A tyrosine, preceded in sequence by a glutamate and a lysine, offers an aromatic ring and a hydroxyl group on one strand of the target, a C2 domain-containing protein from seed plants. A helical minibinder of 82 residues was edited against this protein. All structures were computed, and every statement about binding is a prediction from a modelled interface, not a measurement.

Target sequence: MVHGKLEVLLVSAKGLEDTDFLNNMDPFVILTCRTQEQKSSVANGAGSEPEWNETFVFTVSDDTPQLHLKIMDSDLTNDDFVGEATIPLEAVFQEGSLPPAVHPVVKEEKYCGEVKLALTFTPAAETRHRPDDNEEGPPYSSWS

Starting binder: DKKKKKKKKEKRRRPYDRMADLLREMIELFRYYRRRGSSYYYYYASQRRLLKRFYRKESLKTGAPNERVEKYLAEFLNLLNQ

The two are predicted to dock like this:
């Protein structure tokens, strides 16, 4: 079992189905990897085509099955569920890096657009000549 | 209430035009990974099957087929058989 860091570049989404309002959505994404959860910024006024271009780092092992994305529409009173995507991680553990790729977004068995993200897995054993590393590597999740 | 950002949304596309665009991009990614010798192209094969199921379910309800989706589903299947 190999431990390391999973970098997720959350690029954008397209074709997200609007809420039942006439106003544009303010989408954000909750990314979950086992018990770890991180949130993107809110793409204010982006509607169905948000762009985030944000990087998230998770501490994982290479037996982690999937990354789950939950897309929400931010509101002052309640956040509304827009849709979700489940991305298997086996390939990034095998390949090391997967370029930006699109994934279907679904809600209640309906296609609700797509989300684009890129994945990179860096095994902990690959820490090399980092000139100023201290005795321990950097804290997980703190470097972006 | 949400900030006023009601710009003209683009004209609504035909049903499933975005799915057709998605399928086209997935074909390119499938080719990319197969050319590299990566088994990851199997993921896109499974995603094609998922989108086909969604498309067939919904097009039966609406009676509104999309020839681009059907074209790309068939093209993708042809690639899988090579």
């Amino acid at each position: 079992m190999v431990h390391g860091k999973l970098e997720v570049l959350l690029v954008s989404a397209k074709g997200l189905e609007d809420t039942d309002f006439l106003n544009n959505m303010d989408p954000f994404v909750i990314l979950t990897c086992r018990t770890q959860e991180q949130k993107s910024s809110v793409a204010n006024g982006a509607g169905s085509e948000p762009e985030w271009n944000e990087t998230f780092v998770f501490t994982v092992s290479d037996d982690t099955p999937q990354l789950h994305l939950k897309i929400m529409d931010s509101d002052l009173t309640n956040d509304d569920f827009v849709g979700e995507a489940t991305i298997p991680l086996e390939a990034v553990f095998q390949e090391g890096s997967l370029p930006p790729a699109v994934h279907p977004v679904v809600k209640e068995e309906k296609y609700c657009g797509e989300v684009k993200l890129a994945l990179t897995f860096t095994p902990a054993a690959e820490t090399r000549h980092r000139p100023d590393d201290n005795e321990e590597g950097p804290p997980y999740s703190s470097w972006s | 209430d949400k900030k006023k950002k009601k710009k003209k949304k683009e004209k609504r596309r035909r049903p499933y035009d975005r799915m057709a665009d998605l399928l086209r991009e997935m074909i390119e990614l499938f080719r990319y990974y197969r050319r590299r010798g990566s088994s990851y192209y199997y993921y896109y094969a499974s995603q094609r099957r998922l989108l086909k199921r969604f498309y067939r379910k919904e097009s039966l309800k609406t009676g509104a087929p999309n020839e681009r989706v059907e074209k790309y589903l068939a093209e993708f299947l042809n690639l899988l058989n090579q």

Each round applied its edits to the template, the best binder found up to that point, and was compared with it. The starting binder had no reliable pose on the target.

Round 1 made Lys2Arg, at the beginning of the binder's first helix, where no contacts could be assigned to the lysine. With this edit introduced, the prediction was for steady binding. Arg2 kept the positive charge and formed no lasting contact with the target. The template was unchanged.

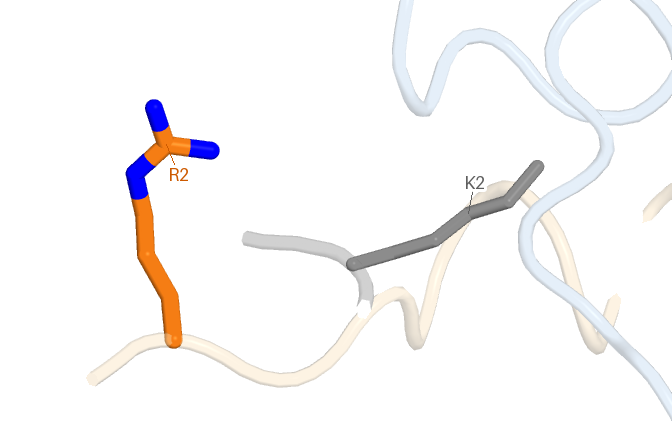
Lys2Arg, with the old binder laid onto the new pose and no target residue near enough to draw; close-ups show old side chains in gray, new ones in orange and target residues in blue. These views use one predicted model apiece and draw its polar contacts as dashes; the discussion ignores those that don't recur across predictions.

Round 2 made Tyr40Phe, removing a hydroxyl in the second helix, again with no known partners for the old residue. When it was applied, predicted binding stayed about flat. Phe40 lay against the target's Ala91 and Leu98, nonpolar partners that suit a ring, but this brought no clear advantage and Tyr40 was kept.

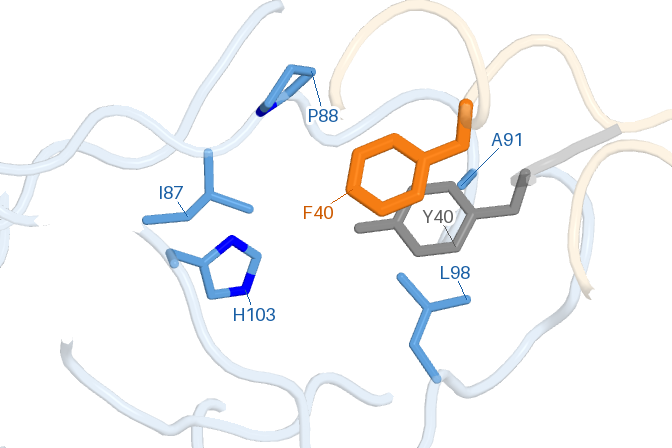
Tyr40Phe with target Pro88, Ala91, Leu98 and His103.

Round 3 made Lys57Gln, neutralizing a second-helix residue whose contacts were likewise undefined. In the model, this appeared to leave the binder no better or worse at binding. The variant still lacked a dependable pose and was set aside.

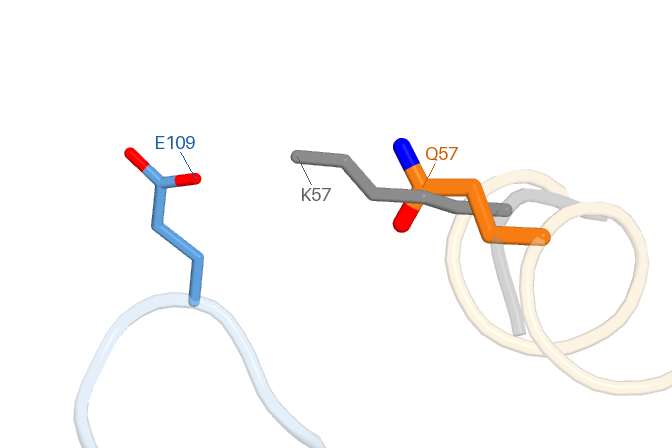
Lys57Gln with target Glu109.

Round 4 made Leu22Thr in the first helix of the still unplaced starting binder. The mutant looked like a large improvement in predicted binding. Thr22 hydrogen-bonded to the target's Tyr111 and Glu114 and also packed against Tyr111. A small side chain bearing both a hydroxyl and a methyl group probably suited this partly polar spot, where leucine could offer only nonpolar bulk. This variant became the template.

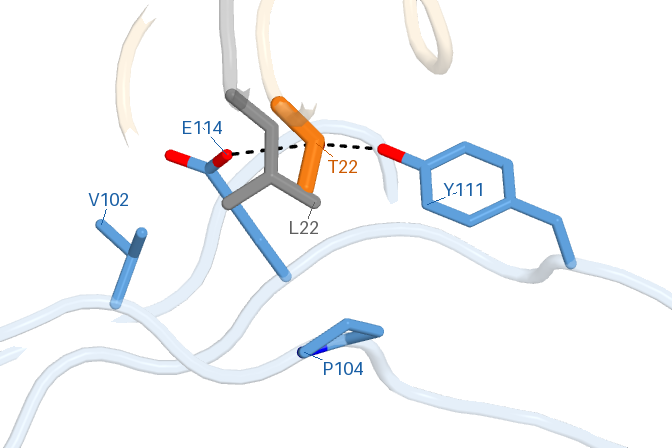
Leu22Thr with target Val102, Pro104, Tyr111 and Glu114.

Round 5 combined Met19Arg/Tyr32Met/Phe54Val. In the first helix, Met19 had rested on target Tyr111 and Tyr32 had grazed target Pro99; in the second, Phe54 had covered target Val106, Glu109, Lys110 and Tyr111. Introducing the set gave far looser predicted binding, with no credible pose. Adding a charge and removing a large ring could both have disturbed the packing around Tyr111, but no single edit could be blamed. None was kept.

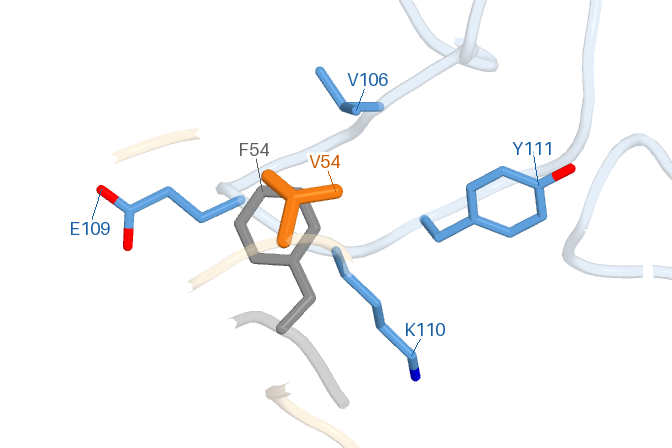
Phe54Val with target Val106, Glu109, Lys110 and Tyr111.

Round 6 combined Met19Tyr/Tyr43Leu/Leu51Ile. Besides the contact of Met19 with target Tyr111, this involved two second-helix residues: Tyr43, which packed against target Pro88 and His103 and hydrogen-bonded to the latter, and Leu51, which touched target Pro104 and Tyr111. Once these were applied, predicted binding fell steeply and the binder could not be placed reliably. Leucine could not supply the hydrogen bond, and the other edits reshaped side chains beside Tyr111, so several causes were plausible. The template stood.

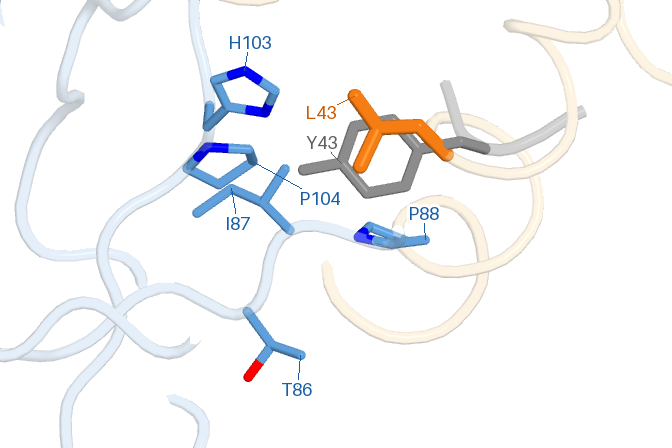
Tyr43Leu with target Pro88, His103 and Pro104.

Round 7 made Met19Phe alone, at the residue lying against target Tyr111. In the model, it left the binder much worse at binding. Phe19 still reached Tyr111, but the binder's Phe54 lost its packing on target Val106 and Glu109. A rigid ring may have fitted less well than flexible methionine and disturbed the adjacent packing, a reading compatible with the earlier arginine and tyrosine variants. Met19 was retained.

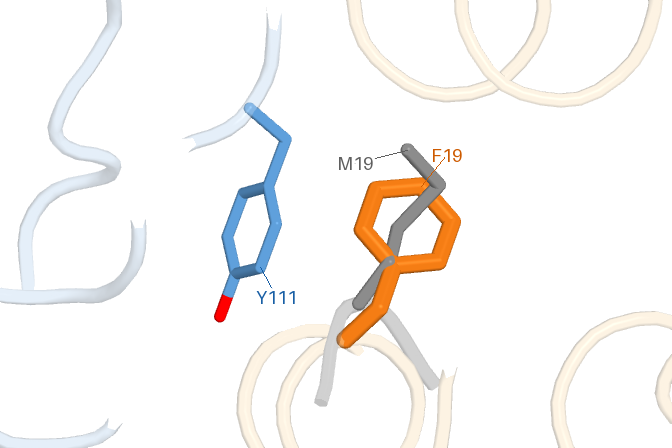
Met19Phe with target Tyr111.

Round 8 made Glu25Arg, reversing the charge of a first-helix residue that touched target Val102. The mutant looked like a large step backward in predicted binding. Arg25 kept the Val102 contact and formed a salt bridge with target Glu114, but it also came close to the positive target Lys14, and the pose shifted. Repulsion or the displacement may have outweighed the new ion pair. The edit was dropped.

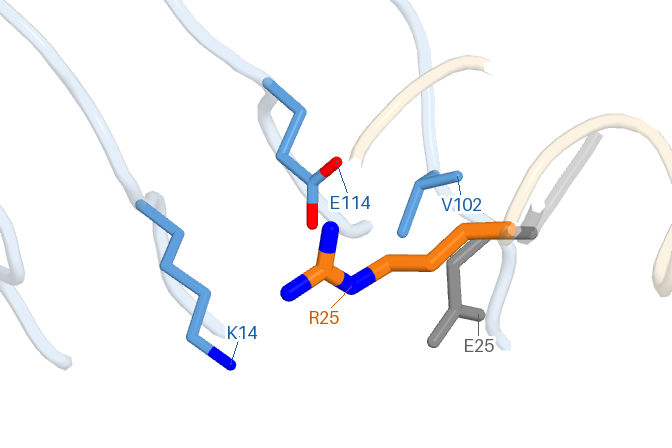
Glu25Arg with target Lys14, Val102 and Glu114.

Round 9 combined Glu10Pro/Glu25Met/Tyr32Arg, all in the first helix. Glu10 had no persistent partner, Glu25 lay against target Val102, and Tyr32 only brushed target Pro99. With these introduced, far looser binding was predicted, and no trustworthy pose remained. Proline may have broken the helix, although its effect could not be separated from the loss of the glutamate at 25 or the ring at 32. The set was discarded.

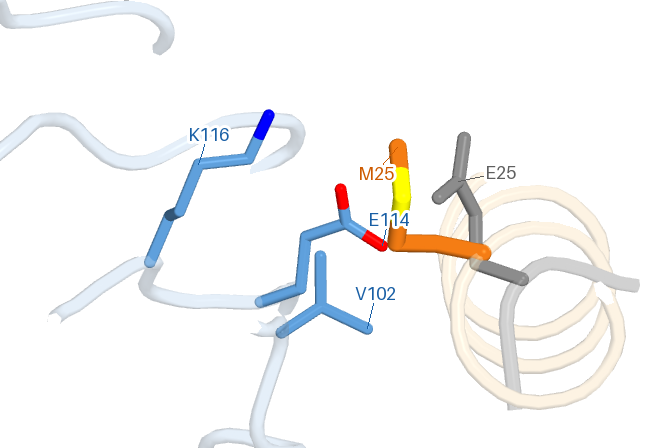
Glu25Met, with the variant laid onto the earlier design's pose, beside target Val102, Glu114 and Lys116.

Round 10 made Thr22Phe, replacing the residue that hydrogen-bonded to target Tyr111 and Glu114. When it was applied, predicted binding dropped sharply and the pose became uncertain. Like the original leucine, phenylalanine is larger than threonine and has no hydroxyl, which supported the inference that this spot favored a small polar residue. Thr22 stayed.

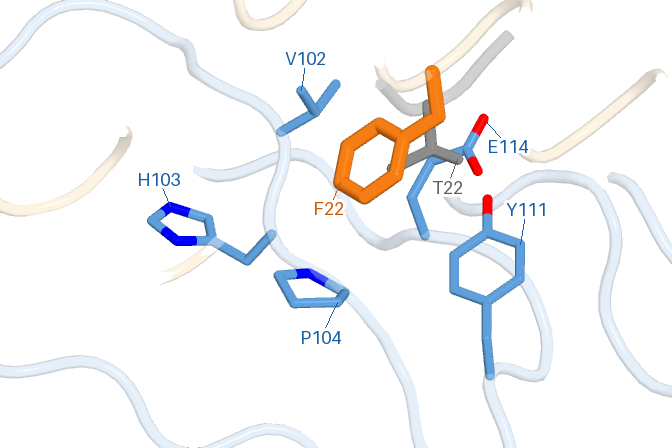
Thr22Phe with target Val102, Pro104, Tyr111 and Glu114.

Round 11 made Asn78Asp in the third helix, where the asparagine had no stable contact with the target. In the model, this appeared to leave the binder better at binding. Asp78 had no such contact either, so the contacts did not explain the gain; an indirect effect of added negative charge on this very basic binder was one possibility. The variant became the template.

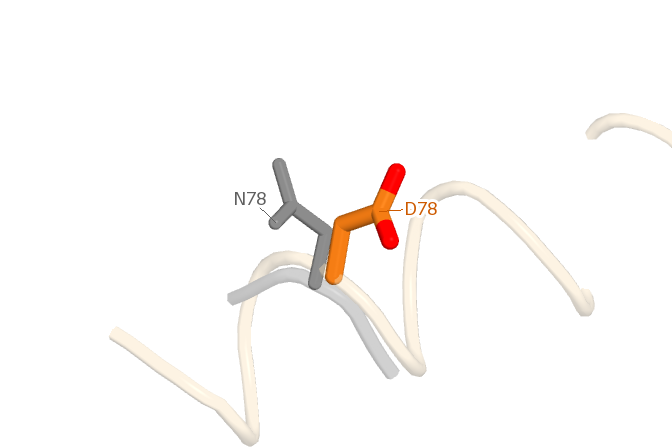
Asn78Asp, with no target residue near enough to draw.

Round 12 made Met26Asn, at a first-helix residue packed against target Pro104. The mutant looked like a major setback in predicted binding and had no well-defined pose. A short polar amide was probably a poor substitute for a long nonpolar side chain against the proline ring. Met26 was kept.

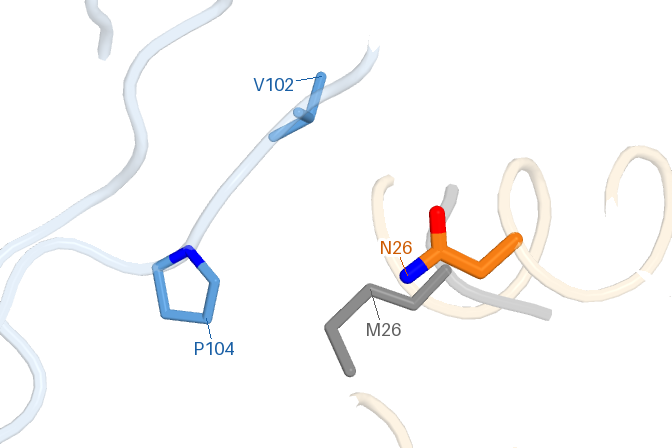
Met26Asn with target Val102 and Pro104.

Round 13 combined Thr22Leu/Leu29Pro/Lys57Arg. Thr22 had hydrogen-bonded to target Tyr111 and Glu114, Leu29 in the same helix had touched target Ala101, and Lys57 had hydrogen-bonded to the backbone of target Glu109. Introducing them gave much looser predicted binding. Leu22 packed against target Val102, Pro104 and Tyr111 without the hydrogen bonds, Pro29 made no lasting contact, and Arg57 formed a salt bridge with Glu109. Elsewhere, the binder's Arg18 and Tyr44 lost hydrogen bonds to target Tyr111 and Val102, respectively, and its Met26 left target Pro104. The missing hydroxyl and a mid-helix proline were both likely contributors, and the template was unchanged.

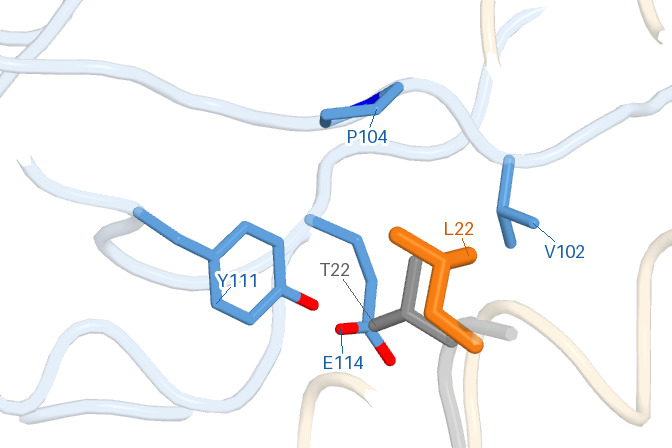
Thr22Leu with target Val102, Pro104, Tyr111 and Glu114.

Round 14 made Ser39Tyr at the start of the second helix, where the serine lightly touched target Gln94. With it applied, predicted binding went down markedly. Tyr39 only skimmed target Glu90, and the pose moved. Farther along the helix, Arg53 lost its salt bridge with target Glu109 and Phe54 its contact with target Val106. The ring may have been too bulky to let the helix lie as before, and it was not adopted.

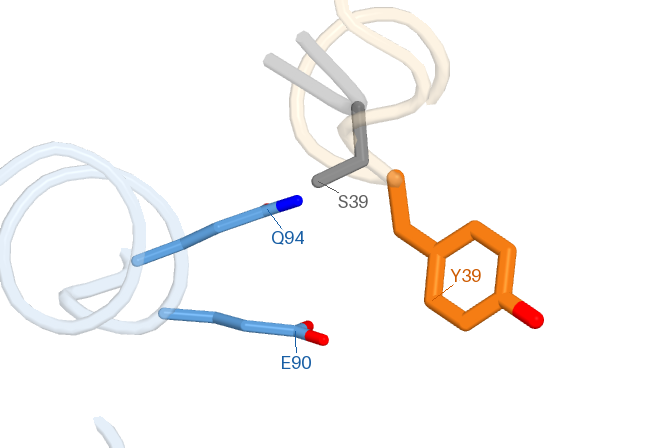
Ser39Tyr with target Glu90 and Gln94.

Round 15 made Tyr43Met, at the residue that packed against target Pro88 and His103 and hydrogen-bonded to the histidine. In the model, it left the binder far worse at binding. Met43 touched target Leu98 and His103 with no hydrogen bond, and the pose shifted. The binder's Met26, Arg36 and Tyr40 lost contacts with target Pro104, Glu95 and Pro88, respectively, and its Glu25 approached the like-charged target Glu114. New contacts of binder Tyr33 with target Pro99 and binder Lys57 with target Glu109 did not compensate. The ring and hydroxyl, also absent from the leucine variant, probably helped position the helix. Tyr43 remained.

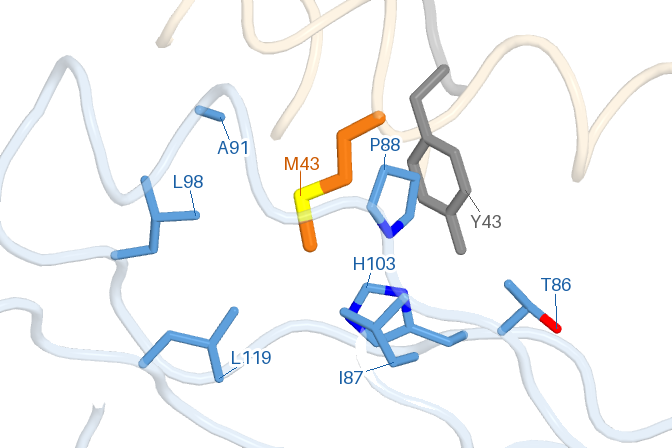
Tyr43Met with target Pro88, Leu98 and His103.

Round 16 combined Pro15Met/Phe54Leu/Leu60Lys. Pro15 in the first helix and Leu60 in the second had no regular target partners, whereas Phe54 lay across target Val106, Glu109, Lys110 and Tyr111. The mutant looked like an improvement in predicted binding. Met15 packed against Tyr111, Leu54 kept the old contacts except Lys110, and Lys60 made no stable contact. The gain came despite like charges approaching, binder Glu25 near target Glu114 and binder Lys61 near target Lys110. Replacing proline may have steadied the helix while adding packing, but no edit was tested alone. All three were carried forward.

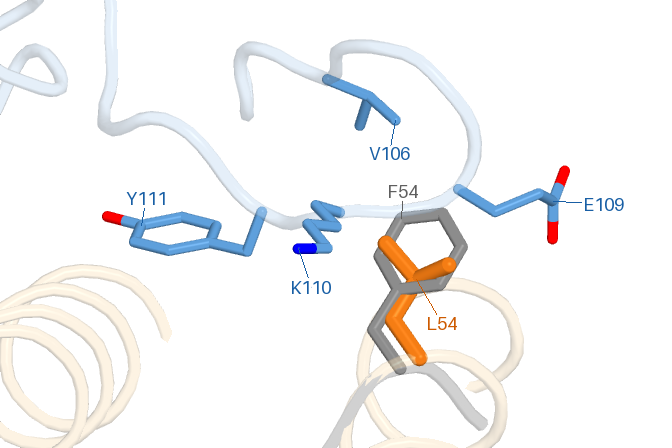
Phe54Leu with target Val106, Glu109, Lys110 and Tyr111.

The best design overall was that of round 16, carrying Pro15Met/Leu22Thr/Phe54Leu/Leu60Lys/Asn78Asp. Its interface was modelled with confidence, and its predicted binding was far better than that of the starting binder.

Final binder: DKKKKKKKKEKRRRMYDRMADTLREMIELFRYYRRRGSSYYYYYASQRRLLKRLYRKESKKTGAPNERVEKYLAEFLDLLNQ

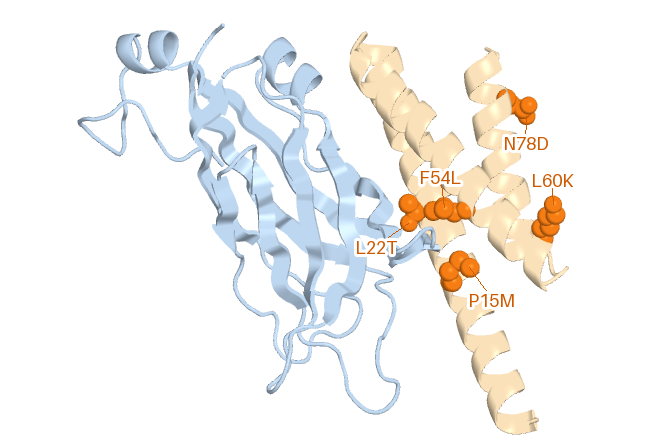
The whole final complex, with the target in pale blue, the binder in pale orange and side chains that differ from the start as orange spheres.

The predictions favored a binder that surrounded target Tyr111 with flexible or aliphatic side chains, methionine at 15 and 19 and leucine at 51 and 54, and placed a small hydroxyl-bearing residue at 22 to hydrogen-bond with target Tyr111 and Glu114. They also favored a long nonpolar residue at 26 against target Pro104, tyrosine at 43 against target Pro88 and His103, and a small residue at 39, where serine hydrogen-bonded to target Gln94 in the final model. Contacts not tested individually completed the interface, including hydrogen bonds from binder Arg18 and Tyr44 to the target backbone and a salt bridge from binder Arg53 to target Glu109.

The predictions disfavored bulky rings at 19, 22 and 39, a short polar residue at 26, loss of the tyrosine at 43, and arginine at 25 near target Lys14. Prolines introduced into the first helix were also suspect, although they were tried only alongside other edits. In these models, a new salt bridge did not make up for disturbing the packing and hydrogen bonds that held the two helices on the target.